# Nanobody edits against an unannotated Caldilineaceae protein

The target is an unannotated protein from a Caldilineaceae bacterium, or possibly one domain of it.

Target sequence: MVAFQVPETFGELTLVTEQFIEAAHGANIAVHVWTINDTESMERLISLGVDGIISDRPSLLTSVLGSQAWDGTR

Starting nanobody, numbered sequentially along the chain: QVKLEESGGGSVQTGGSLRLTCAASGRTSSIFAMGWFRQAPGKEREFVSGITSDGSNTGYADSVKGRFTISRDNAKNTVDLQMNSLKPEDTAIYYCAALVIQARGHTPYLEEYWGQGTQVTVSS

A model of the two together, with the target as the first chain:
């Protein structure tokens, strides 16, 4: 499996956008975003359809995933 | 490899304008995003502006919004920063930076490349 591990931003330029995710998935590349430690960012990235979130706070990430539907469309 | 060369720096009075250009050479097709950072004496390097290679997204630091405009020219592999209404607080070394798609074996990642910097001095 090929995954692109990227930061969410470069300075204040957002890198992980809907357009970016669409392009990566069109090329059969998974997107893993690091390092995400707050609930709001986790929820936004899940909604964008990222394939993975890398976090220093695994208990928080588990809680966020439990409160959101991760359906099988990914 | 990717090499970045800045130009257009110099001295200007408050309220003046400068246009910085960053020219990229080498494996420019692998560039994912380019941008500008700056560092004033005794301060940490801070983001100024950035643009994705397809031009679909731009970002600006709050301190420069409305005064600075980033643009790119894919034919020339350049990124320009038009700096208007300059203030003494804008005095810094301005660095061009690029995020370049690289591979280690089968794993893609982003690598940062930096230019040498160009001095911008804004006098009162």
């Amino acid at each position: 499996m090929v995954a692109f591990q990227v930061p969410e931003t470069f300075g204040e330029l957002t890198l992980v956008t809907e357009q970016f995710i669409e392009a990566a998935h069109g090329a059969n590349i998974a997107v893993h975003v690091w390092t995400i430690n707050d609930t709001e960012s986790m929820e936004r990235l899940i909604s964008l359809g990222v394939d993975g979130i890398i976090s220093d706070r695994p208990s928080l990430l588990t809680s966020v995933l439990g409160s959101q539907a991760w359906d099988g469309t990914r | 490899q990717v090499k970045l060369e800045e130009s257009g720096g110099g001295s200007v009075q408050t309220g003046g304008s400068l246009r910085l250009t960053c020219a990229a050479s080498g494996r420019t097709s692998s560039i994912f995003a380019m941008g500008w950072f700056r560092q004033a004496p005794g301060k940490e390097r801070e983001f100024v502006s950035g643009i994705t290679s397809d031009g679909s997204n731009t970002g600006y630091a709050d301190s420069v919004k409305g005064r600075f405009t980033i643009s790119r020219d894919n034919a020339k592999n350049t990124v320009d920063l038009q700096m208007n209404s300059l203030k003494p607080e804008d005095t810094a070394i301005y660095y061009c930076a690029a995020l370049v798609i690289q591979a280690r074996g089968h794993t893609p990642y982003l690598e940062e490349y930096w230019g040498q910097g160009t001095q911008v001095t804004v006098s009162s």

All structures and binding outcomes here are computed predictions, and none has been measured experimentally.

## Round 1: Y109G

Y109G, in the nanobody's CDR3, underperforms the starting design in silico. The tyrosine only grazes target F4, and the glycine only grazes target Q5, but neighboring binder L110 loses its packing against F4. Glycine may loosen the loop that positions this leucine. The starting design remains the running best.

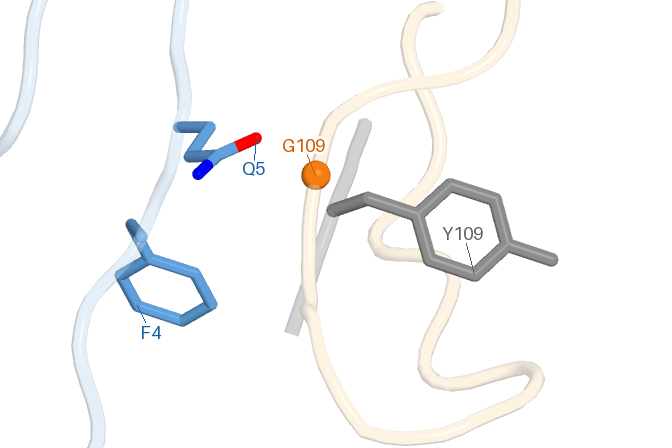
Y109G near target F4 and Q5, with the old side chain in gray, the new in orange and target residues in blue. Only one of the repeated predictions is pictured each time, with dashes for its possible hydrogen bonds; the text follows the consensus of the predictions, so the two can differ.

## Round 2: N57S

N57S, in CDR2, is computed to be favorable. Serine keeps the asparagine's hydrogen bond to the backbone of target T14 but gives up packing on target L13. Next door, binder S56 now touches and hydrogen-bonds to target T17, suggesting that the shorter side chain lets the loop settle closer. N57S is carried forward.

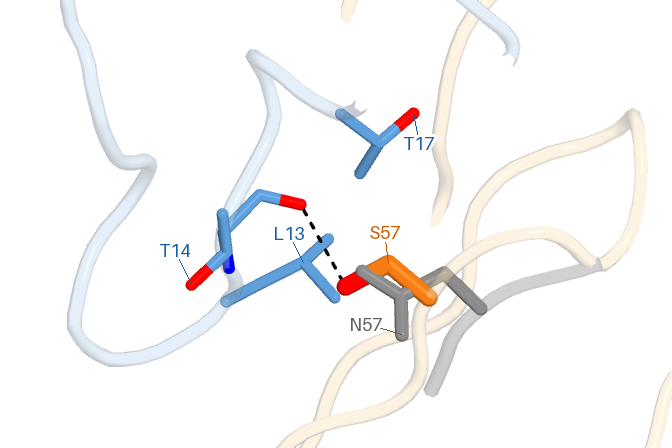
N57S with target L13, T14 and T17.

## Round 3: G50S + Y109D

G50S + Y109D is strongly disfavored by the calculation and is dropped. In the running best, G50 in CDR2 lightly brushes target L13, as Y109 does target F4. With both replaced, the complex cannot be modelled with confidence, so neither the new contacts nor each edit's share of the loss can be assessed.

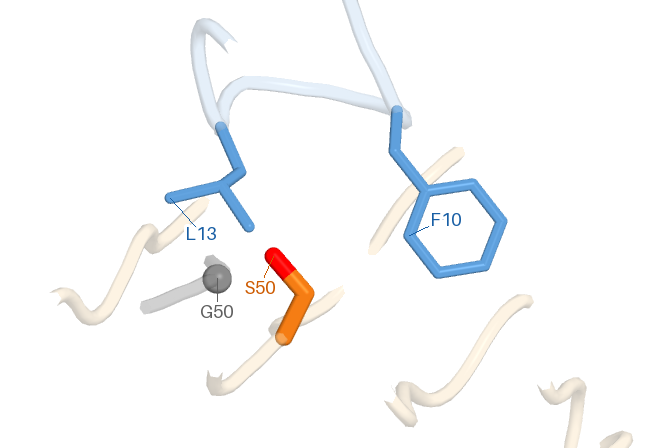
G50S with target F10 and L13.

## Round 4: Y109G

Y109G, now alongside S57, is again predicted to bind worse and is not kept. The glycine skims target F4 and Q5. Binder P108 gains a backbone hydrogen bond with Q5, while binder S56 stops packing on target T17. Since the tyrosine makes so little contact, its value may lie in shaping CDR3.

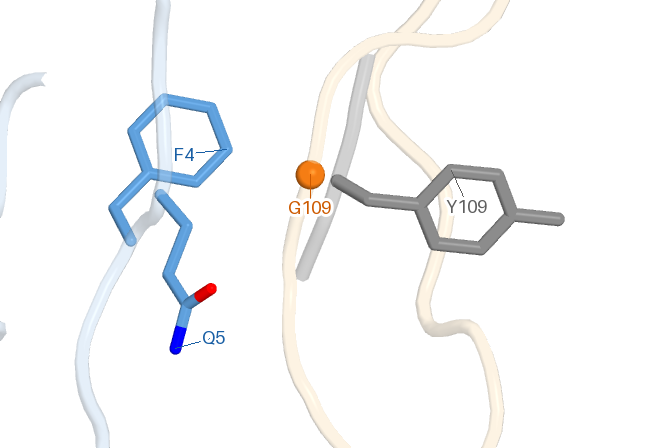
Y109G with target F4 and Q5.

## Round 5: G50V + Y109V

G50V + Y109V falls far short of the running best in silico and is discarded. Valines replace two residues that only graze target L13 and F4, respectively, and no reliable binding geometry emerges. Hydrophobic replacements thus fare like the polar pair of round 3, and again the two edits cannot be separated.

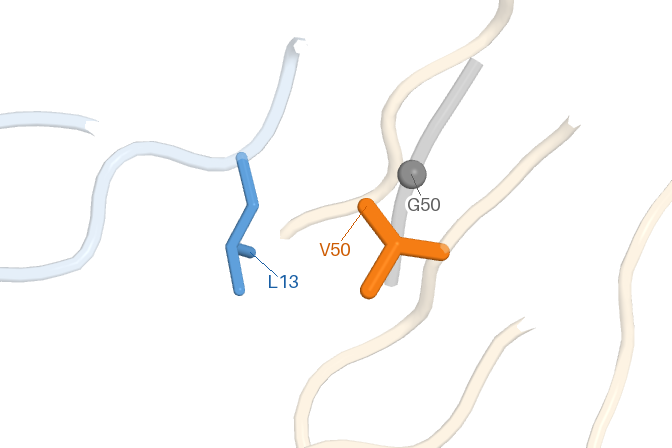
G50V with target L13.

## Round 6: G50N

G50N alone is computed to be highly unfavorable, and glycine stays. Its faint contact with target L13 gives way to a complex with no dependable placement. All three designs with a side chain at binder position 50 share this result, which suggests that glycine leaves necessary room for the target loop around L13.

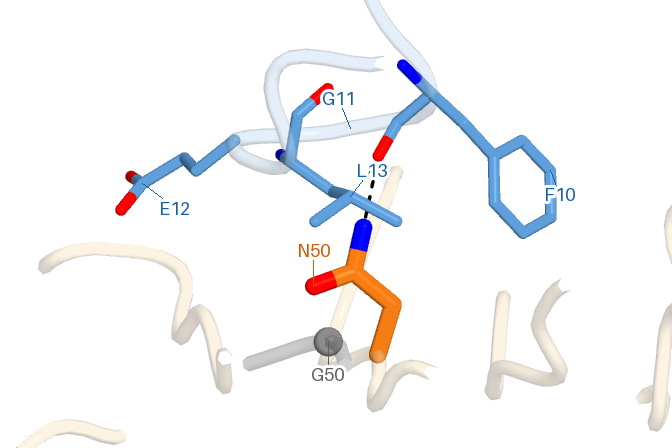
G50N with target F10, G11, E12 and L13.

## Round 7: L110Y

The calculation disfavors L110Y, in CDR3, and it is set aside. Leucine packs against target F4 and V6, whereas tyrosine rests on target P7 instead. Binder I101 and A103 pick up target V6 and I29, respectively, but binder S56 loses both its packing and its hydrogen bond with target T17. The ring may be too bulky for the leucine's place on this strand.

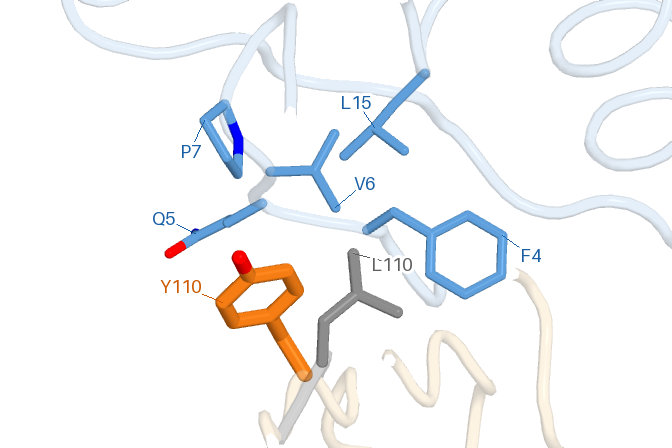
L110Y with target F4, Q5, V6, P7 and L15.

## Round 8: I51M + A103R

I51M + A103R outperforms the running best in silico, and both edits are carried forward. In CDR2, methionine grazes target L13 just as isoleucine does. In CDR3, arginine brushes target I29, where alanine has no consistent contact. Framework W114 gains packing on target F10, while binder T52 leaves L13. The gain may be indirect, and neither edit can be credited alone.

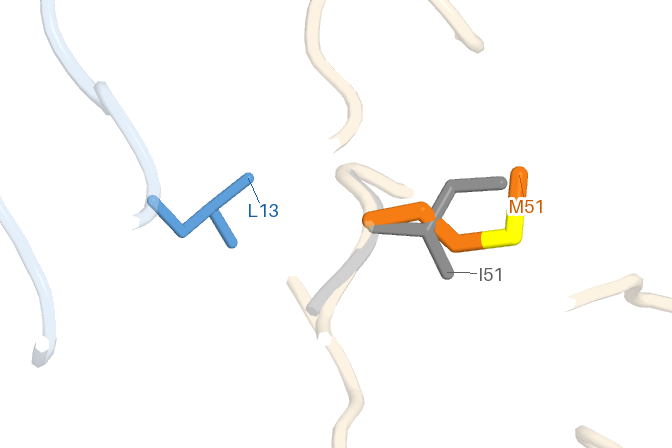
I51M with target L13.

## Round 9: L110Y

On this updated background, L110Y is predicted to bind much worse and is again rejected. Tyrosine once more trades target F4 and V6 for P7. Binder S56 loses its hydrogen bond to target T17, and binder W114 comes off target F10. A poor fit at position 110 appears to disturb distant parts of the interface.

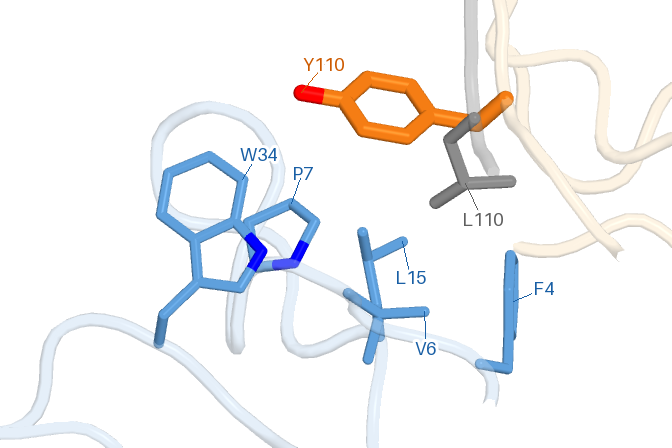
L110Y with target F4, V6, P7, L15 and W34.

## Round 10: L110M

L110M underperforms by a wide margin in silico, so leucine stays. Methionine keeps target F4 and V6, reaches P7 and forms a backbone hydrogen bond with Q5. Binder P108 also bonds to Q5, and binder A33 meets target F10.

CDR2, however, loses its hydrogen bonds to target T14 and T17 and its packing on target Q19. Both methionine and tyrosine reach farther than leucine, and may shift the nanobody at the expense of CDR2.

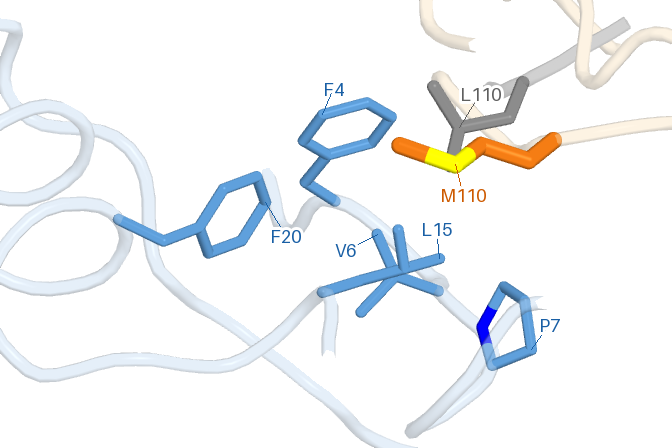
L110M with target F4, V6, P7, L15 and F20.

## Round 11: S57R

S57R is computed to be unfavorable and is not retained. Arginine preserves the hydrogen bond to the target T14 backbone, and both packs on target L15 and bonds to its backbone. Binder A33 gains target F10, and binder T107 and P108 gain target Q5.

In exchange, framework F47 leaves target L13, and binder S56 loses its T17 hydrogen bond and Q19 packing on the target. Serine is the smallest and best-ranked of three residues tried here, suggesting that compactness helps its neighbors engage.

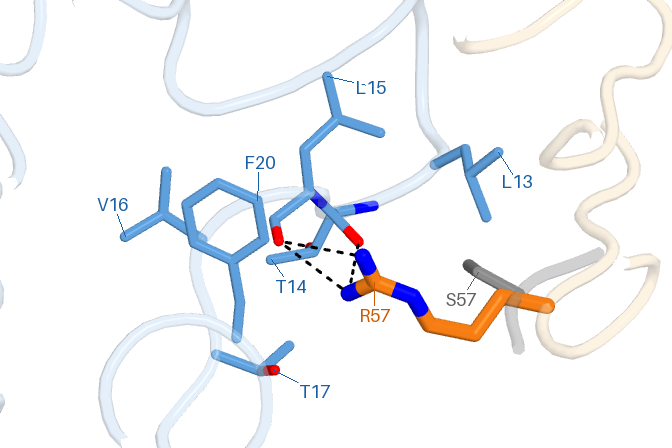
S57R with target L13, T14, L15, V16, T17 and F20, the old binder superimposed on the new pose.

## Round 12: P108L

P108L, in CDR3, is predicted to bind better and joins the running best. Proline at this stage packs only on target F4. Leucine covers target V2, F4 and I29 and makes backbone hydrogen bonds with target A3 and Q5. Binder H106 adds a backbone bond to A3, and binder T107 packs on Q5.

Unlike proline, leucine has a backbone NH to donate. This plausibly lets CDR3 pair with the target strand while the side chain covers a hydrophobic patch.

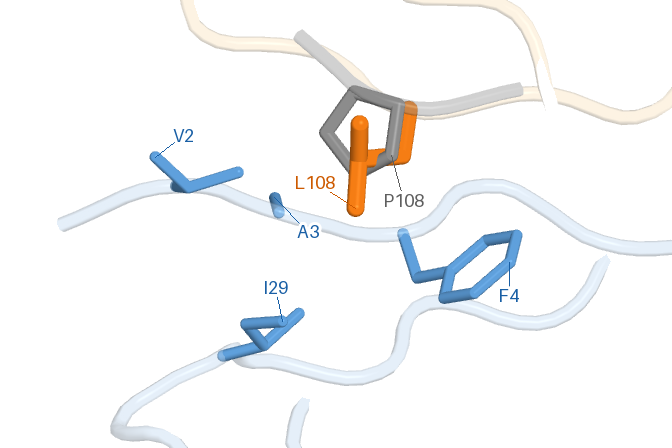
P108L with target V2, A3, F4 and I29.

## Round 13: E112W

The calculation strongly disfavors E112W, in CDR3, and glutamate is retained. Both side chains pack on target F10, and no other contact changes, so the contacts do not explain the loss. A large aromatic residue is no automatic improvement, even beside a phenylalanine.

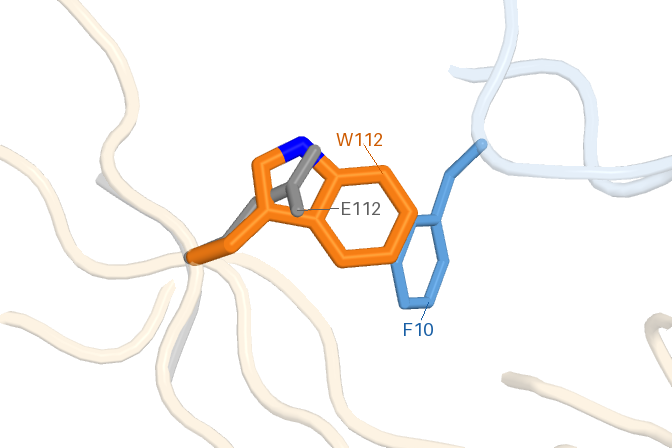
E112W with target F10.

## Round 14: R103K

R103K makes no appreciable difference in silico, and the running best keeps arginine. That residue now only skims target V2, and lysine has no persistent contact. The two positively charged side chains appear interchangeable at this peripheral CDR3 position.

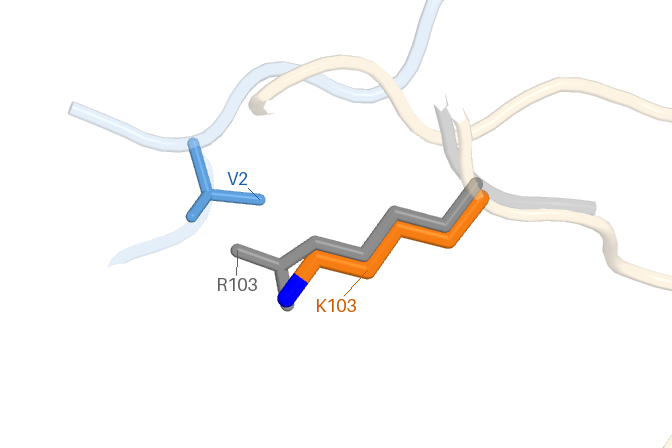
R103K with target V2.

## Round 15: S56V

S56V is computed to be roughly neutral and is not adopted. Serine hydrogen-bonds to target T17 and packs on target Q19, whereas valine packs on both. Nonpolar contact can apparently stand in for this hydrogen bond, so its loss alone is unlikely to explain the earlier setbacks.

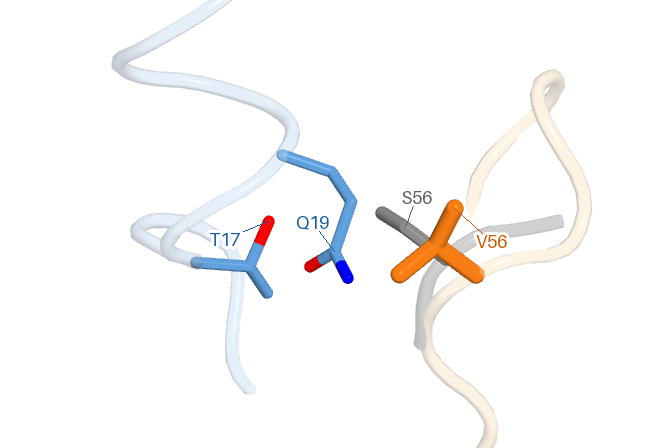
S56V with target T17 and Q19.

## Round 16: S56Q + L108V

S56Q + L108V is predicted to bind worse and is left out. Glutamine keeps target Q19 but loses the hydrogen bond to T17. Valine retains target F4 and the backbone bonds to A3 and Q5, but no longer reaches V2 or I29, and binder I101 also leaves F4. Reduced hydrophobic coverage is a plausible cause, though either edit could contribute.

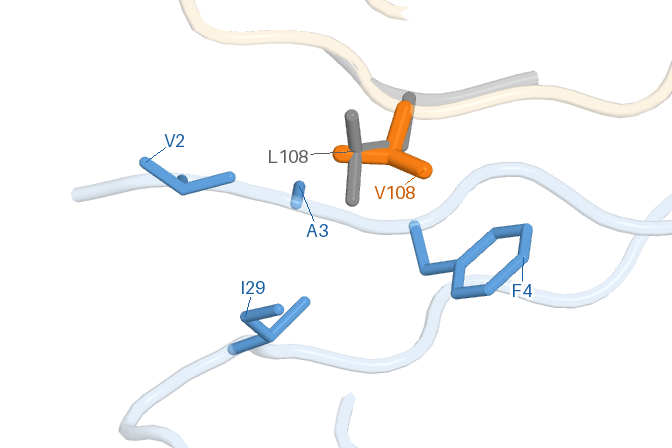
L108V with target V2, A3, F4 and I29.

## The best design

The overall best, from round 12, carries I51M + N57S + A103R + P108L. It is predicted to bind far better than the start, with moderate confidence in the modelled interface.

Final sequence: QVKLEESGGGSVQTGGSLRLTCAASGRTSSIFAMGWFRQAPGKEREFVSGMTSDGSSTGYADSVKGRFTISRDNAKNTVDLQMNSLKPEDTAIYYCAALVIQRRGHTLYLEEYWGQGTQVTVSS

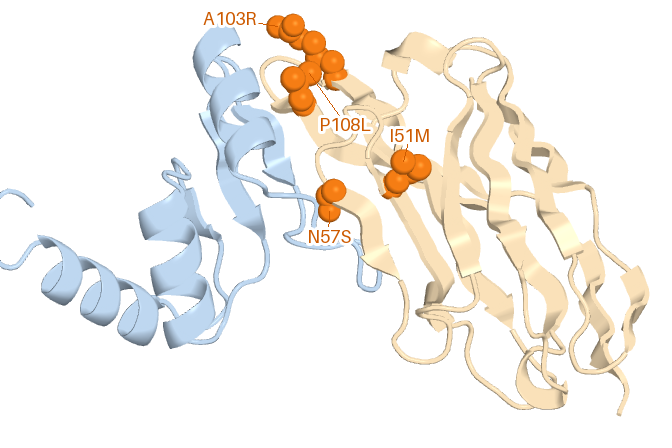
The final complex, with the target in pale blue, the binder in pale orange and side chains that differ from the start as orange spheres.

## What this target wants from a binder

The predictions favor hydrophobic coverage of the target's N-terminal strand, combined with backbone pairing. Leucine suits binder position 108, covering target V2, F4 and I29, and position 110, covering F4 and V6. Binder I101 adds packing on F4, while the backbones of H106 and L108 pair with the strand.

Target F10 is surrounded by binder F37, A97, L99, E112 and W114. Binder F47 lies along target G11 to L13, and binder F32 covers target L15 and F20. Of these binder positions, only 112 is tested. In CDR2, the calculation prefers serine at 57, bonded to the target T14 backbone, and accepts serine or valine at 56.

The predictions argue against a side chain at binder position 50, arginine at 57, proline at 108, glycine at 109, tyrosine or methionine at 110, and tryptophan at 112. Extra local contacts tend not to pay when the rest of the modelled interface loses its fit.